# Recognizing an Aromatic and Proline-Rich Surface Flanked by Charge: An Antibody Case Study

The target is a polyketide synthase from the Rhizobium/Agrobacterium group; the sequence may be one domain of it. Polyketide synthases are enzymes that assemble polyketide natural products from small acyl units.

The site poses a mixed chemical problem. Its middle is aromatic and rich in proline, which invites hydrophobic contact. Around that lie a lysine on one side and several glutamates on others, and these charges lose water when a binder covers them. An antibody must therefore offer greasy surface and well-matched charge together. In this document, structures and binding effects alike are computational inferences, not observations.

Target sequence: MSDVQTKFSYAEAKTWLVEKFAYKLSVPASEIDVNKIFTDFGLDSTETLVLAGEMEQWLGFELPPTAMWYHPTIEKLANYLVEAKDLFEKGEL

Starting antibody, heavy and light variable domains: VH: QVQLVQSGAEVKKPGASVKVSCKASGYTFIDYNMVWVRQAPGQGLEWMGDLLPDYGIPFYSENFKGRVTMTRDTSTSTVYMELSSLRSEDTAVYYCARILSPGTPFSHWGQGTLVTVSS VL: DIQMTQSPSSLSASVGDRVTITCQASQDIRKYLSWYQQKPGKAPKLLIYYAKNLQDGVPSRFSGSGSGQDYTLTISSLQPEDFATYYCLQHYSITHTFGQGTKLEIK

In silico complex, binder last:
């Protein structure tokens, strides 16, 4: 894991998510559609919880449990993660 | 400024259906969840369900599953709630609201739509 | 579903009084709780979000506190315009749950 986590960006969040979905689905990252709704990827509720836990571990803070429901694509979720980090630093997450 | 404007009052007979509209303006319609909440006369607030307008994905309260349908028309920035098999207990004011993710400071409500179910 | 137990169901108080309304959740909701004021014939109005943050335009006599399962709305010096019914809402889970409401009557 790189030591360059001093600035959190949309691109960094999107890349992490694409790679995680590719791994979970056993496909190349290039086949991951960032605008596809998570339920259309075929992940079940257990797999979704595992992904959420891995994401929180990577972020270093907890997210609202509804984050993936309200932001149901990689593109939307990556944008939310940037906002969530800002809210966490303000004590509002 | 954010506005949610609902359709007018309805009077229905038991067994009928009602469809209430909620037109949004003043913000990017597809970026926020729309929720429906009802309030029977003299009673508290009851959540009915959410709709993700960008995707048309609803999530319904178990109390209404099977009788409620939530849809939207993105070209008019309007969400709809349809309740079927109406009973007198469905007499209520029905509100749409923009319910936000936790930690964000925004919540806006429509003016409410009275639906009266009587024989 | 997460149950929200709101108390009291009603109360009467005088102008200038300190008023306290509570909500208890059936599980930890991590401060994903908001407070609403509703006046007769009107839609609810957001007062407090994330348990303690005052919505813009809400008078500073309103405050919220709490964490875990236990949350409190306080009006530090009651004004005549504060006559209303107050609701808490949890949105920790996708299935949103309101408290049953507290009707606040002046005098």
């Amino acid at each position: 894991m790189s030591d360059v986590q001093t600035k959190f960006s949309y691109a960094e969040a999107k890349t992490w998510l694409v790679e995680k979905f590719a791994y979970k689905l056993s496909v190349p990252a290039s086949e991951i559609d960032v605008n596809k709704i998570f339920t259309d990827f075929g992940l079940d509720s257990t797999e979704t919880l595992v992904l959420a836990g891995e994401m929180e571990q990577w972020l270093g803070f907890e997210l609202p449990p509804t984050a993936m429901w309200y932001h149901p694509t990689i593109e939307k979720l990556a944008n939310y993660l940037v906002e969530a980090k800002d809210l966490f630093e303000k004590g509002e997450l | 400024q954010v506005q949610l404007v609902q359709s007018g009052a309805e009077v229905k007979k038991p067994g009928a259906s009602v469809k209430v509209s909620c037109k949004a303006s003043g913000y990017t319609f597809i970026d926020y969840n729309m929720v429906w909440v009802r309030q029977a006369p003299g009673q508290g607030l009851e959540w009915m369900g959410d709709l993700l307008p960008d995707y048309g994905i609803p999530f319904y309260s178990e109390n209404f599953k099977g009788r409620v349908t939530m849809t939207r028309d993105t070209s008019t920035s309007t969400v709809y709630m349809e309740l079927s098999s109406l009973r007198s207990e469905d007499t209520a004011v029905y509100y749409c609201a923009r319910i936000l993710s936790p930690g964000t400071p925004f919540s806006h409500w429509g003016q409410g739509t009275l639906v009266t179910v009587s024989s | 579903d997460i149950q929200m137990t709101q108390s009291p169901s009603s109360l009467s108080a005088s102008v200038g009084d300190r008023v306290t309304i509570t909500c208890q959740a059936s599980q930890d909701i991590r401060k994903y709780l908001s407070w609403y004021q509703q006046k007769p014939g009107k839609a609810p109005k957001l007062l407090i979000y994330y348990a303690k943050n005052l919505q813009d335009g809400v008078p500073s006599r309103f405050s919220g506190s709490g964490s875990g399962q236990d949350y409190t709305l306080t009006i530090s010096s009651l004004q005549p315009e504060d006559f209303a019914t107050y609701y808490c809402l949890q949105h920790y889970s996708i299935t949103h749950t309101f408290g049953q409401g507290t009707k606040l009557e002046i005098k």

Residues are numbered sequentially along each chain as shown. On the target, Trp69, Tyr70, Pro64, Pro65 and Pro72 supply the aromatic and proline surface. Lys76 is the basic neighbor, and Glu62, Glu83 and Glu92 are the acidic ones.

## 1. Heavy Leu52 to tyrosine, heavy Ser101 to asparagine

What tyrosine in place of heavy Leu52 and asparagine in place of heavy Ser101 produced, where the target is concerned, was weaker predicted binding. The parent sequence stayed as it was.

Leu52, in CDR-H2, had rested on target Tyr70 and Pro72. Its tyrosine replacement kept Pro72 but exchanged Tyr70 for Lys76. In CDR-H3, Ser101 had only grazed Tyr70 and His71, and Asn101 only grazed Glu83. Heavy Ile57 gained Trp69, while heavy Tyr55 lost Pro72. A plausible reason is the loss of leucine's hydrophobic contact with Tyr70, although the two changes were not separated.

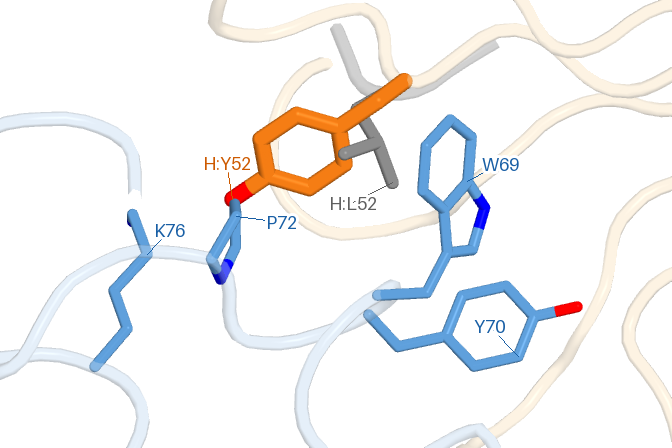
Tyrosine in place of heavy Leu52, with the old side chain in gray, the new one in orange, and target Trp69, Tyr70, Pro72 and Lys76 in blue. These views use one predicted model apiece and draw its polar contacts as dashes; only those that persist from model to model count as bonds in the text.

## 2. Light His91 to threonine, light His96 to lysine

As a result of threonine in place of light His91 and lysine in place of light His96, predicted affinity increased. This design became the new parent sequence.

Both positions lie in CDR-L3. Residue 91 had no lasting contact with the target before or after. At 96, lysine preserved the hydrogen bond that histidine had made to target Tyr70. The visible gains were elsewhere: heavy Phe59 settled on Tyr70, heavy Ser101 reached Tyr80, and light Asn53 hydrogen-bonded to Glu92. The contacts at the changed residues do not explain the improvement, and the credit cannot be divided between them.

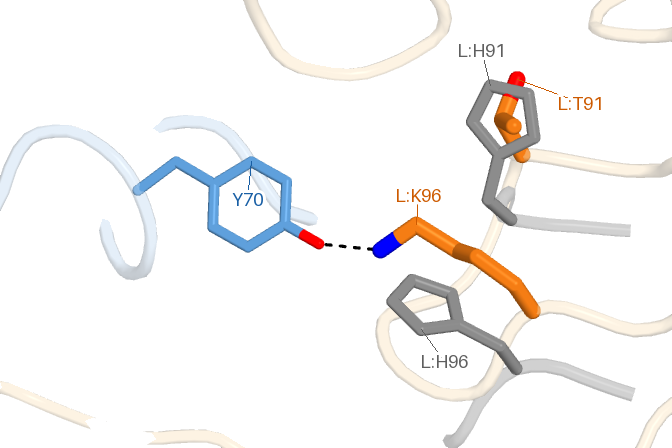
Lysine in place of light His96 and threonine in place of light His91, shown with target Tyr70.

## 3. Heavy Pro102 to phenylalanine, light Arg30 to tryptophan, light Tyr32 to leucine

What phenylalanine in place of heavy Pro102, tryptophan in place of light Arg30 and leucine in place of light Tyr32 did to predicted binding was weaken it, by a large margin. The parent sequence was retained.

In the parent, Pro102 of CDR-H3 touched target Pro64, Thr66, Ala67, Tyr70, His71 and Tyr80. In CDR-L1, Arg30 formed a salt bridge with Glu62 and its side chain hydrogen-bonded to the backbone of Leu63, while Tyr32 lay against Pro64 and Leu93. The modelled placement of the new design was too uncertain for its contacts to be read. One likely contribution is that tryptophan has no positive charge to offer Glu62, but three changes arrived together.

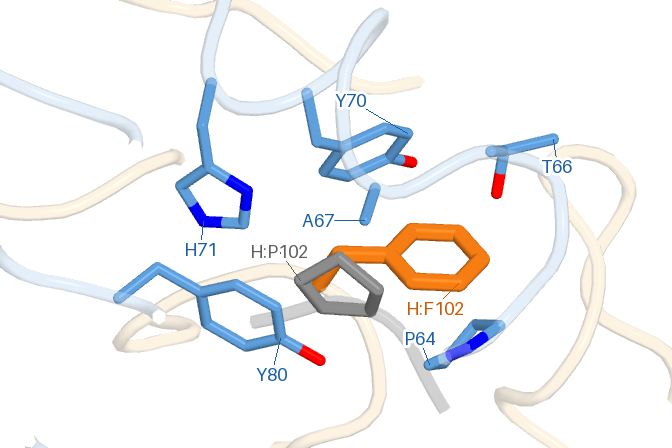
Phenylalanine in place of heavy Pro102, shown with target Pro64, Thr66, Ala67, Tyr70, His71 and Tyr80.

## 4. Heavy Asp54 to glutamate, heavy Pro102 to isoleucine

Flag on glutamate in place of heavy Asp54 and isoleucine in place of heavy Pro102: a possible no-op for predicted affinity. The parent sequence was not replaced.

Asp54, in CDR-H2, had a salt bridge with target Lys76, and Glu54 kept it, as expected of a side chain with the same charge. Ile102 retained only Tyr70 from proline's broader set of neighbors. The hydrogen bonds from heavy Tyr55 to Thr73 and from light Asn53 to Glu92 also disappeared. The contacts do not show what offset these losses.

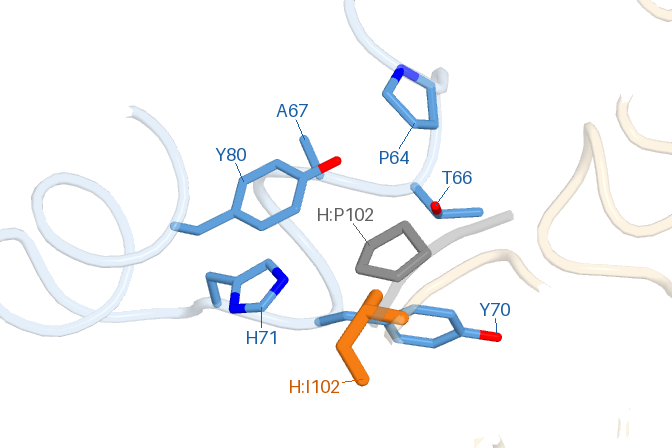
Isoleucine in place of heavy Pro102, shown with target Pro64, Thr66, Ala67, Tyr70, His71 and Tyr80.

## 5. Heavy Tyr55 to glutamate, light Tyr50 to histidine

What glutamate in place of heavy Tyr55 and histidine in place of light Tyr50 produced, where the target is concerned, was essentially unaltered predicted binding. The parent sequence carried on.

Tyr55, in CDR-H2, had covered target Ile37, Pro72, Thr73 and Lys76 and hydrogen-bonded to Thr73. Glu55 kept Pro72 and formed a salt bridge with Lys76. In CDR-L2, His50 still met Glu92 and Leu93 but lost Gly91 and the side-chain hydrogen bond to the backbone of Leu93. Heavy Ser101 left Tyr80, and light Asn53 lost its hydrogen bond to Glu92. The new charge pairing with Lys76 may have compensated for some of the lost contact.

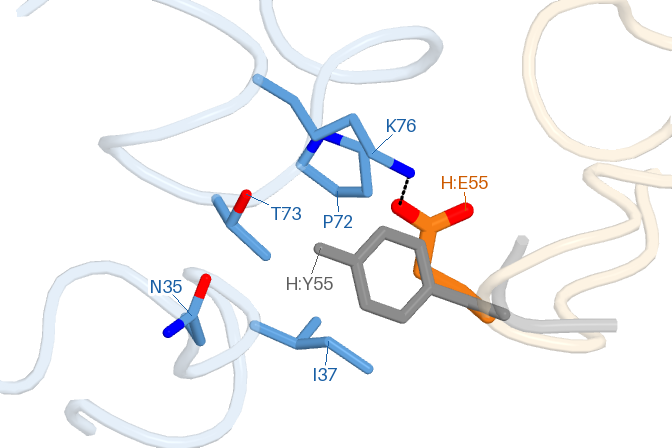
Glutamate in place of heavy Tyr55, shown with target Asn35, Ile37, Pro72, Thr73 and Lys76.

## 6. Heavy Asp54 to glutamate, light Asn53 to lysine, light Ser93 to threonine

As a result of glutamate in place of heavy Asp54, lysine in place of light Asn53 and threonine in place of light Ser93, predicted affinity increased. All three changes passed into a new parent sequence.

Glu54 again held the salt bridge with target Lys76. Asn53, in CDR-L2, had touched and hydrogen-bonded to Glu92; Lys53 kept the contact and added a salt bridge. In CDR-L3, residue 93 merely brushed Thr66 in either form. Heavy Pro102 gained Leu87 but lost Pro64, and contacts from heavy Tyr55 to Thr73 and heavy Ser101 to Tyr80 were lost. Opposite charges at light 53 and Glu92 offer a reasonable explanation, though the trio was not tested apart.

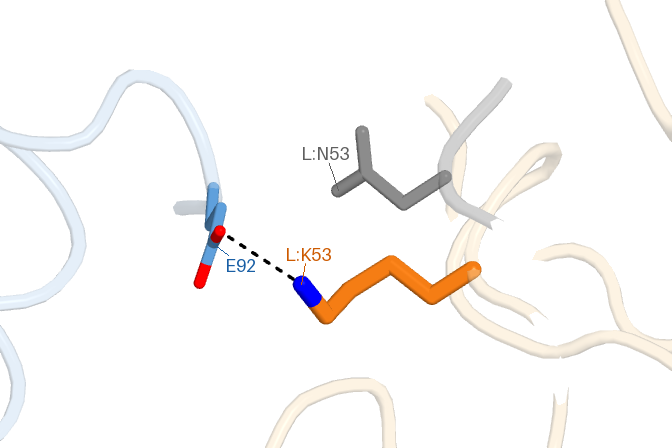
Lysine in place of light Asn53, shown with target Glu92.

## 7. Heavy Asn33 to threonine, heavy Ile57 to serine, heavy Phe59 to glycine

What threonine in place of heavy Asn33, serine in place of heavy Ile57 and glycine in place of heavy Phe59 did to predicted binding was weaken it. The parent sequence remained in place.

Phe59, in CDR-H2, had covered target Trp69 and Tyr70, whereas Gly59 just grazed Trp69. Nearby, Ile57 had rested on Ile37; Ser57 made only marginal contact with Ile37 and Trp69. Thr33, in CDR-H1, touched Tyr70 more firmly than asparagine had. Heavy Leu52 gained Trp69 and heavy Ile99 gained Tyr70, but light Ile94 lost Tyr70. The likely cost was hydrophobic surface at 57 and 59, with no way to apportion it.

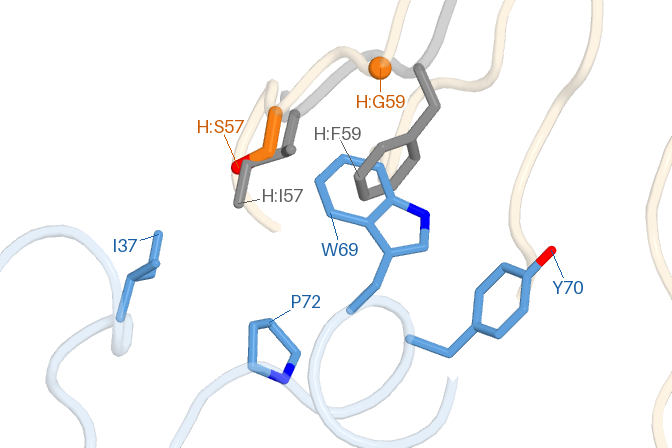
Serine in place of heavy Ile57 and glycine in place of heavy Phe59, shown with target Ile37, Trp69, Tyr70 and Pro72.

## 8. Heavy Glu54 to lysine, light Lys31 to tyrosine

Flag on lysine in place of heavy Glu54 and tyrosine in place of light Lys31: a possible affinity loss, predicted to be large. The parent sequence was kept.

Glu54 had formed a salt bridge with target Lys76. Light Lys31, in CDR-L1, had no lasting target contact. The new design's placement could not be modelled with confidence, so its own contacts are unknown. Lysine at 54 would bring like charge toward Lys76, a probable source of trouble, but the effect of tyrosine at light 31 was not isolated.

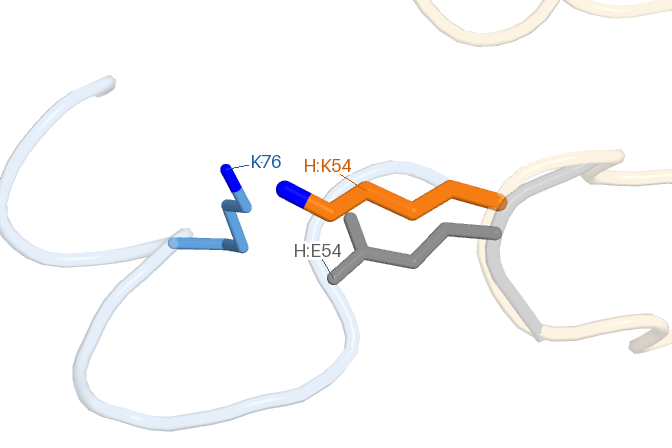
Lysine in place of heavy Glu54, shown with target Lys76.

## 9. Heavy Glu54 to threonine, light Arg30 to glycine

What threonine in place of heavy Glu54 and glycine in place of light Arg30 produced, where the target is concerned, was far weaker predicted binding. The parent sequence went forward unchanged.

Thr54 still touched target Lys76, but without a salt bridge. Gly30 made no lasting contact where Arg30 had paired with Glu62. Heavy Pro102 moved from Leu87 to Pro64, Thr66 and Ala67, which did not rescue the prediction. Losing two charge pairings at once is the simplest reading, and their separate shares are unknown.

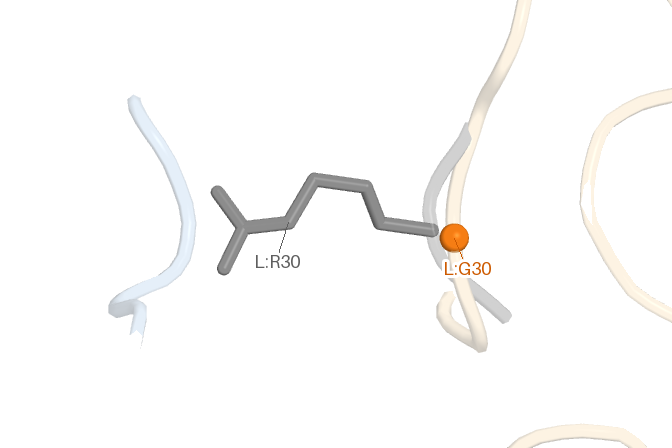
Glycine in place of light Arg30, with the old binder laid onto the new pose and no target residue close enough to be drawn.

## 10. Heavy Tyr55 to glutamine, light Arg30 to tyrosine

As a result of glutamine in place of heavy Tyr55 and tyrosine in place of light Arg30, predicted affinity decreased sharply. The parent sequence was left intact.

Gln55 held on to target Ile37 and Pro72 but lost Thr73 and Lys76. Tyr30 found no lasting contact, so the salt bridge with Glu62 was gone. Heavy Pro102 also came away from Leu87. Tyrosine's lack of positive charge probably mattered at light 30, but the change at heavy 55 may share the blame.

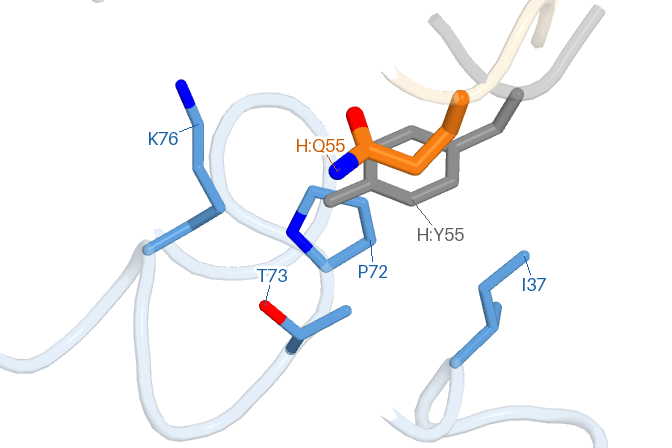
Glutamine in place of heavy Tyr55, shown with target Ile37, Pro72, Thr73 and Lys76.

## 11. Heavy Gly103 to tyrosine, heavy Ser107 to glycine

What tyrosine in place of heavy Gly103 and glycine in place of heavy Ser107 did to predicted binding was strengthen it. Both changes entered a new parent sequence.

Both positions are in CDR-H3, and neither original residue had a lasting target contact. Tyr103 rested on target Leu87 and Glu92 and hydrogen-bonded to Glu92; Gly107 remained out of contact. Heavy Ile57 gained Pro72. In exchange, light Tyr50 lost Leu93, and light Lys53 lost its close packing against Glu92 while keeping the salt bridge. Tyrosine's combination of aromatic surface and a polar hydroxyl plausibly suited this spot, though glycine at 107 was not tested alone.

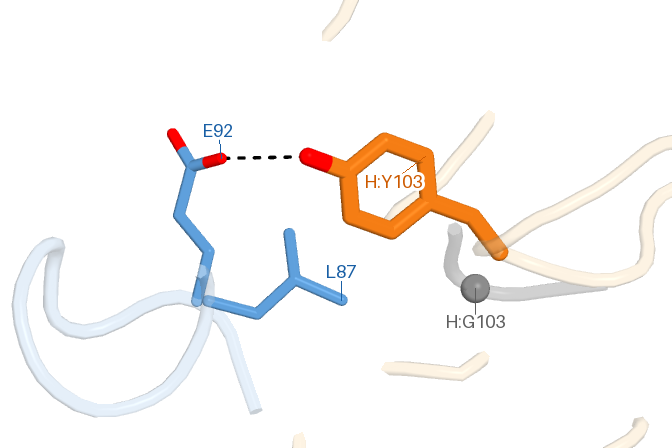
Tyrosine in place of heavy Gly103, shown with target Leu87 and Glu92.

## 12. Heavy Tyr55 to phenylalanine, light Ile94 to valine

Flag on phenylalanine in place of heavy Tyr55 and valine in place of light Ile94: a possible no-op for predicted affinity. The parent sequence was not updated.

Phe55 touched the same target residues as tyrosine: Ile37, Pro72, Thr73 and Lys76. In CDR-L3, the smaller Val94 kept Thr66 and Trp69 but gave up Tyr70. The retained aromatic ring may explain why the exchange at 55 was tolerated, with the hydroxyl seemingly of little consequence.

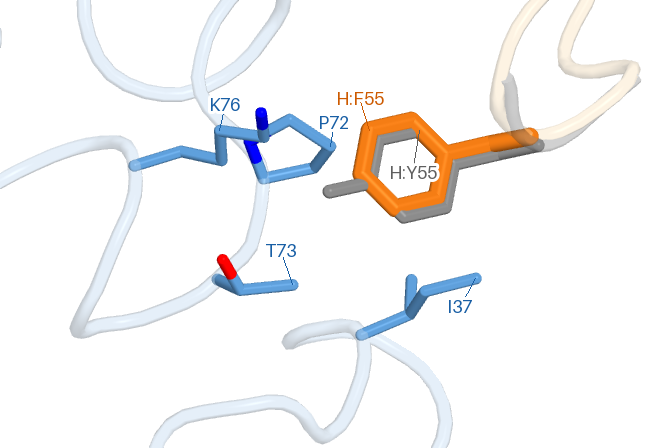
Phenylalanine in place of heavy Tyr55, shown with target Ile37, Pro72, Thr73 and Lys76.

## 13. Heavy Ile99 to serine, heavy Pro102 to isoleucine, light Ile94 to valine

What serine in place of heavy Ile99, isoleucine in place of heavy Pro102 and valine in place of light Ile94 produced, where the target is concerned, was far weaker predicted binding. The parent sequence stood.

Ile99, in CDR-H3, had only skimmed target Tyr70. Pro102 had touched Leu87, and light Ile94 had covered Thr66, Trp69 and Tyr70. No dependable placement emerged for the new design. The changes at heavy 102 and light 94 had each appeared in a roughly neutral pair, which draws suspicion to serine at 99, but the old contacts do not account for so large a drop.

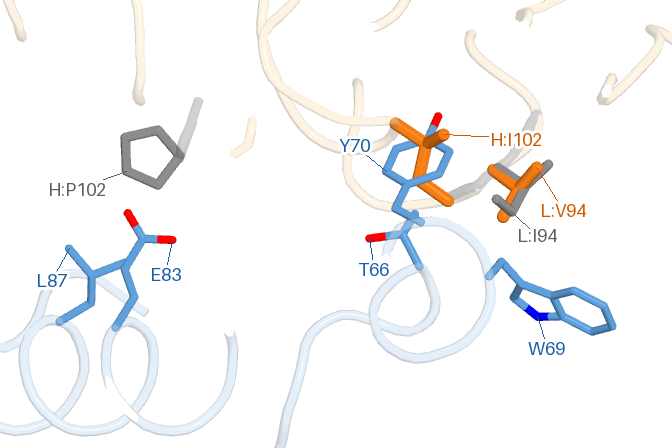
Valine in place of light Ile94 and isoleucine in place of heavy Pro102, laid onto the earlier design's pose with target Thr66, Trp69, Tyr70, Glu83 and Leu87.

## 14. Heavy Phe59 to tyrosine, light Tyr50 to leucine

As a result of tyrosine in place of heavy Phe59 and leucine in place of light Tyr50, predicted affinity decreased. The parent sequence persisted.

Tyr59 kept target Trp69 but lost Tyr70. Leu50 still touched Glu92, without the side-chain hydrogen bond to its backbone. Heavy Leu52 and Ile57 shifted onto Trp69, leaving Tyr70 and Pro72 respectively. Heavy Asp50 lost its hydrogen bond to Tyr70, although heavy Asn33 gained contact there. Poorer engagement of Tyr70 may be part of the cause.

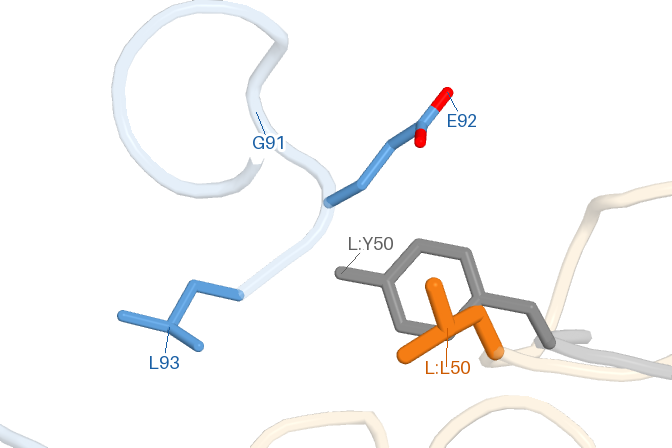
Leucine in place of light Tyr50, shown with target Gly91, Glu92 and Leu93.

## 15. Heavy Tyr55 to asparagine, light Tyr92 to tryptophan

What asparagine in place of heavy Tyr55 and tryptophan in place of light Tyr92 did to predicted binding was weaken it greatly. The parent sequence was preserved.

Tyr55 had covered target Ile37, Pro72, Thr73 and Lys76, while light Tyr92, in CDR-L3, had rested on Pro65. The modelled position of the new design was too doubtful to interpret. Asparagine brings neither an aromatic ring nor a charge for Lys76, a likely handicap, but tryptophan's part remains unresolved.

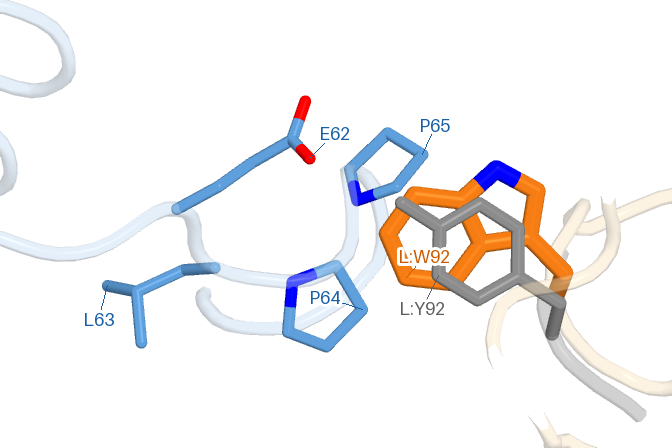
Tryptophan in place of light Tyr92, shown with target Glu62, Leu63, Pro64 and Pro65.

## 16. Light Lys53 to histidine, light Tyr92 to isoleucine

Flag on histidine in place of light Lys53 and isoleucine in place of light Tyr92: a possible affinity loss, by prediction. The parent sequence was again retained.

His53 touched and hydrogen-bonded to target Glu92, but the salt bridge was gone. Ile92 still lay against Pro65. Light Arg30 gained a side-chain hydrogen bond to the backbone of Leu63, while heavy Pro102 lost Leu87 and light Tyr50 lost its bond to the backbone of Glu92. Histidine is usually less positively charged than lysine near neutral pH, which may have weakened the pairing with Glu92.

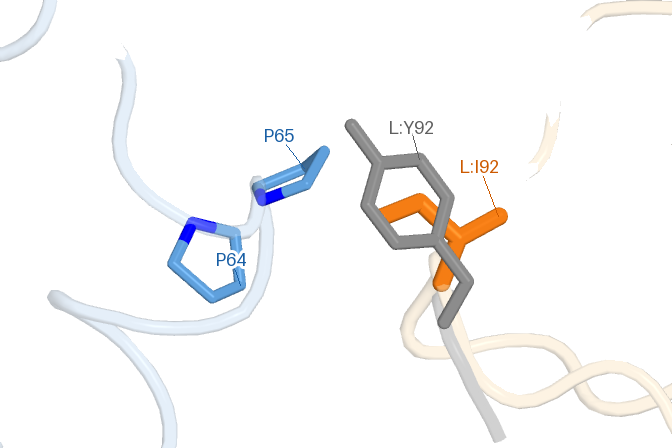
Isoleucine in place of light Tyr92, shown with target Pro64 and Pro65.

## The best design overall

The best design was the one that introduced heavy Tyr103 and Gly107. It also carried heavy Glu54 and light Lys53, Thr91, Thr93 and Lys96, and its predicted binding was far stronger than that of the starting antibody.

Final antibody, heavy and light variable domains: VH: QVQLVQSGAEVKKPGASVKVSCKASGYTFIDYNMVWVRQAPGQGLEWMGDLLPEYGIPFYSENFKGRVTMTRDTSTSTVYMELSSLRSEDTAVYYCARILSPYTPFGHWGQGTLVTVSS VL: DIQMTQSPSSLSASVGDRVTITCQASQDIRKYLSWYQQKPGKAPKLLIYYAKKLQDGVPSRFSGSGSGQDYTLTISSLQPEDFATYYCLQTYTITKTFGQGTKLEIK

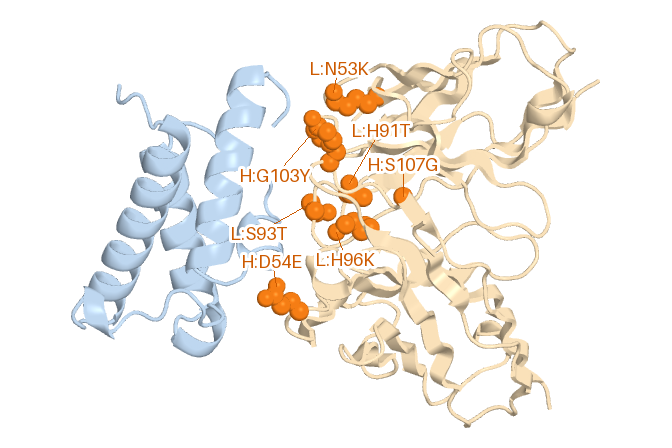
The whole final complex, with the target in pale blue, the binder in pale orange, and the side chains that differ from the start as orange spheres.

## What this target wants from a binder

The predictions favor an acidic side chain at heavy 54, facing target Lys76. Aspartate and glutamate both kept that salt bridge; designs with lysine or threonine there fell sharply, each alongside another change. They also favor arginine at light 30, facing Glu62: tryptophan, glycine and tyrosine all appeared in much weaker designs, though never alone. Lysine at light 53 suits Glu92, with histidine a doubtful substitute.

For the aromatic and proline surface, the predictions favor leucine at heavy 52, isoleucine at 57 and phenylalanine at 59. At heavy 55, an aromatic ring served well and glutamate was tolerated in an earlier parent, while glutamine and asparagine accompanied large losses. Tyrosine at heavy 103 is favored for meeting Leu87 and Glu92 together. Light Ile94 and Tyr92 contribute contacts with Trp69 and Pro65, but their best replacements remain unsettled, as does the tolerance of heavy 102.

The main things to avoid are like charge near Lys76, loss of positive charge near Glu62, and the removal of hydrophobic bulk facing Trp69 and Tyr70. Because most changes came in company, these are predicted preferences to be tested singly.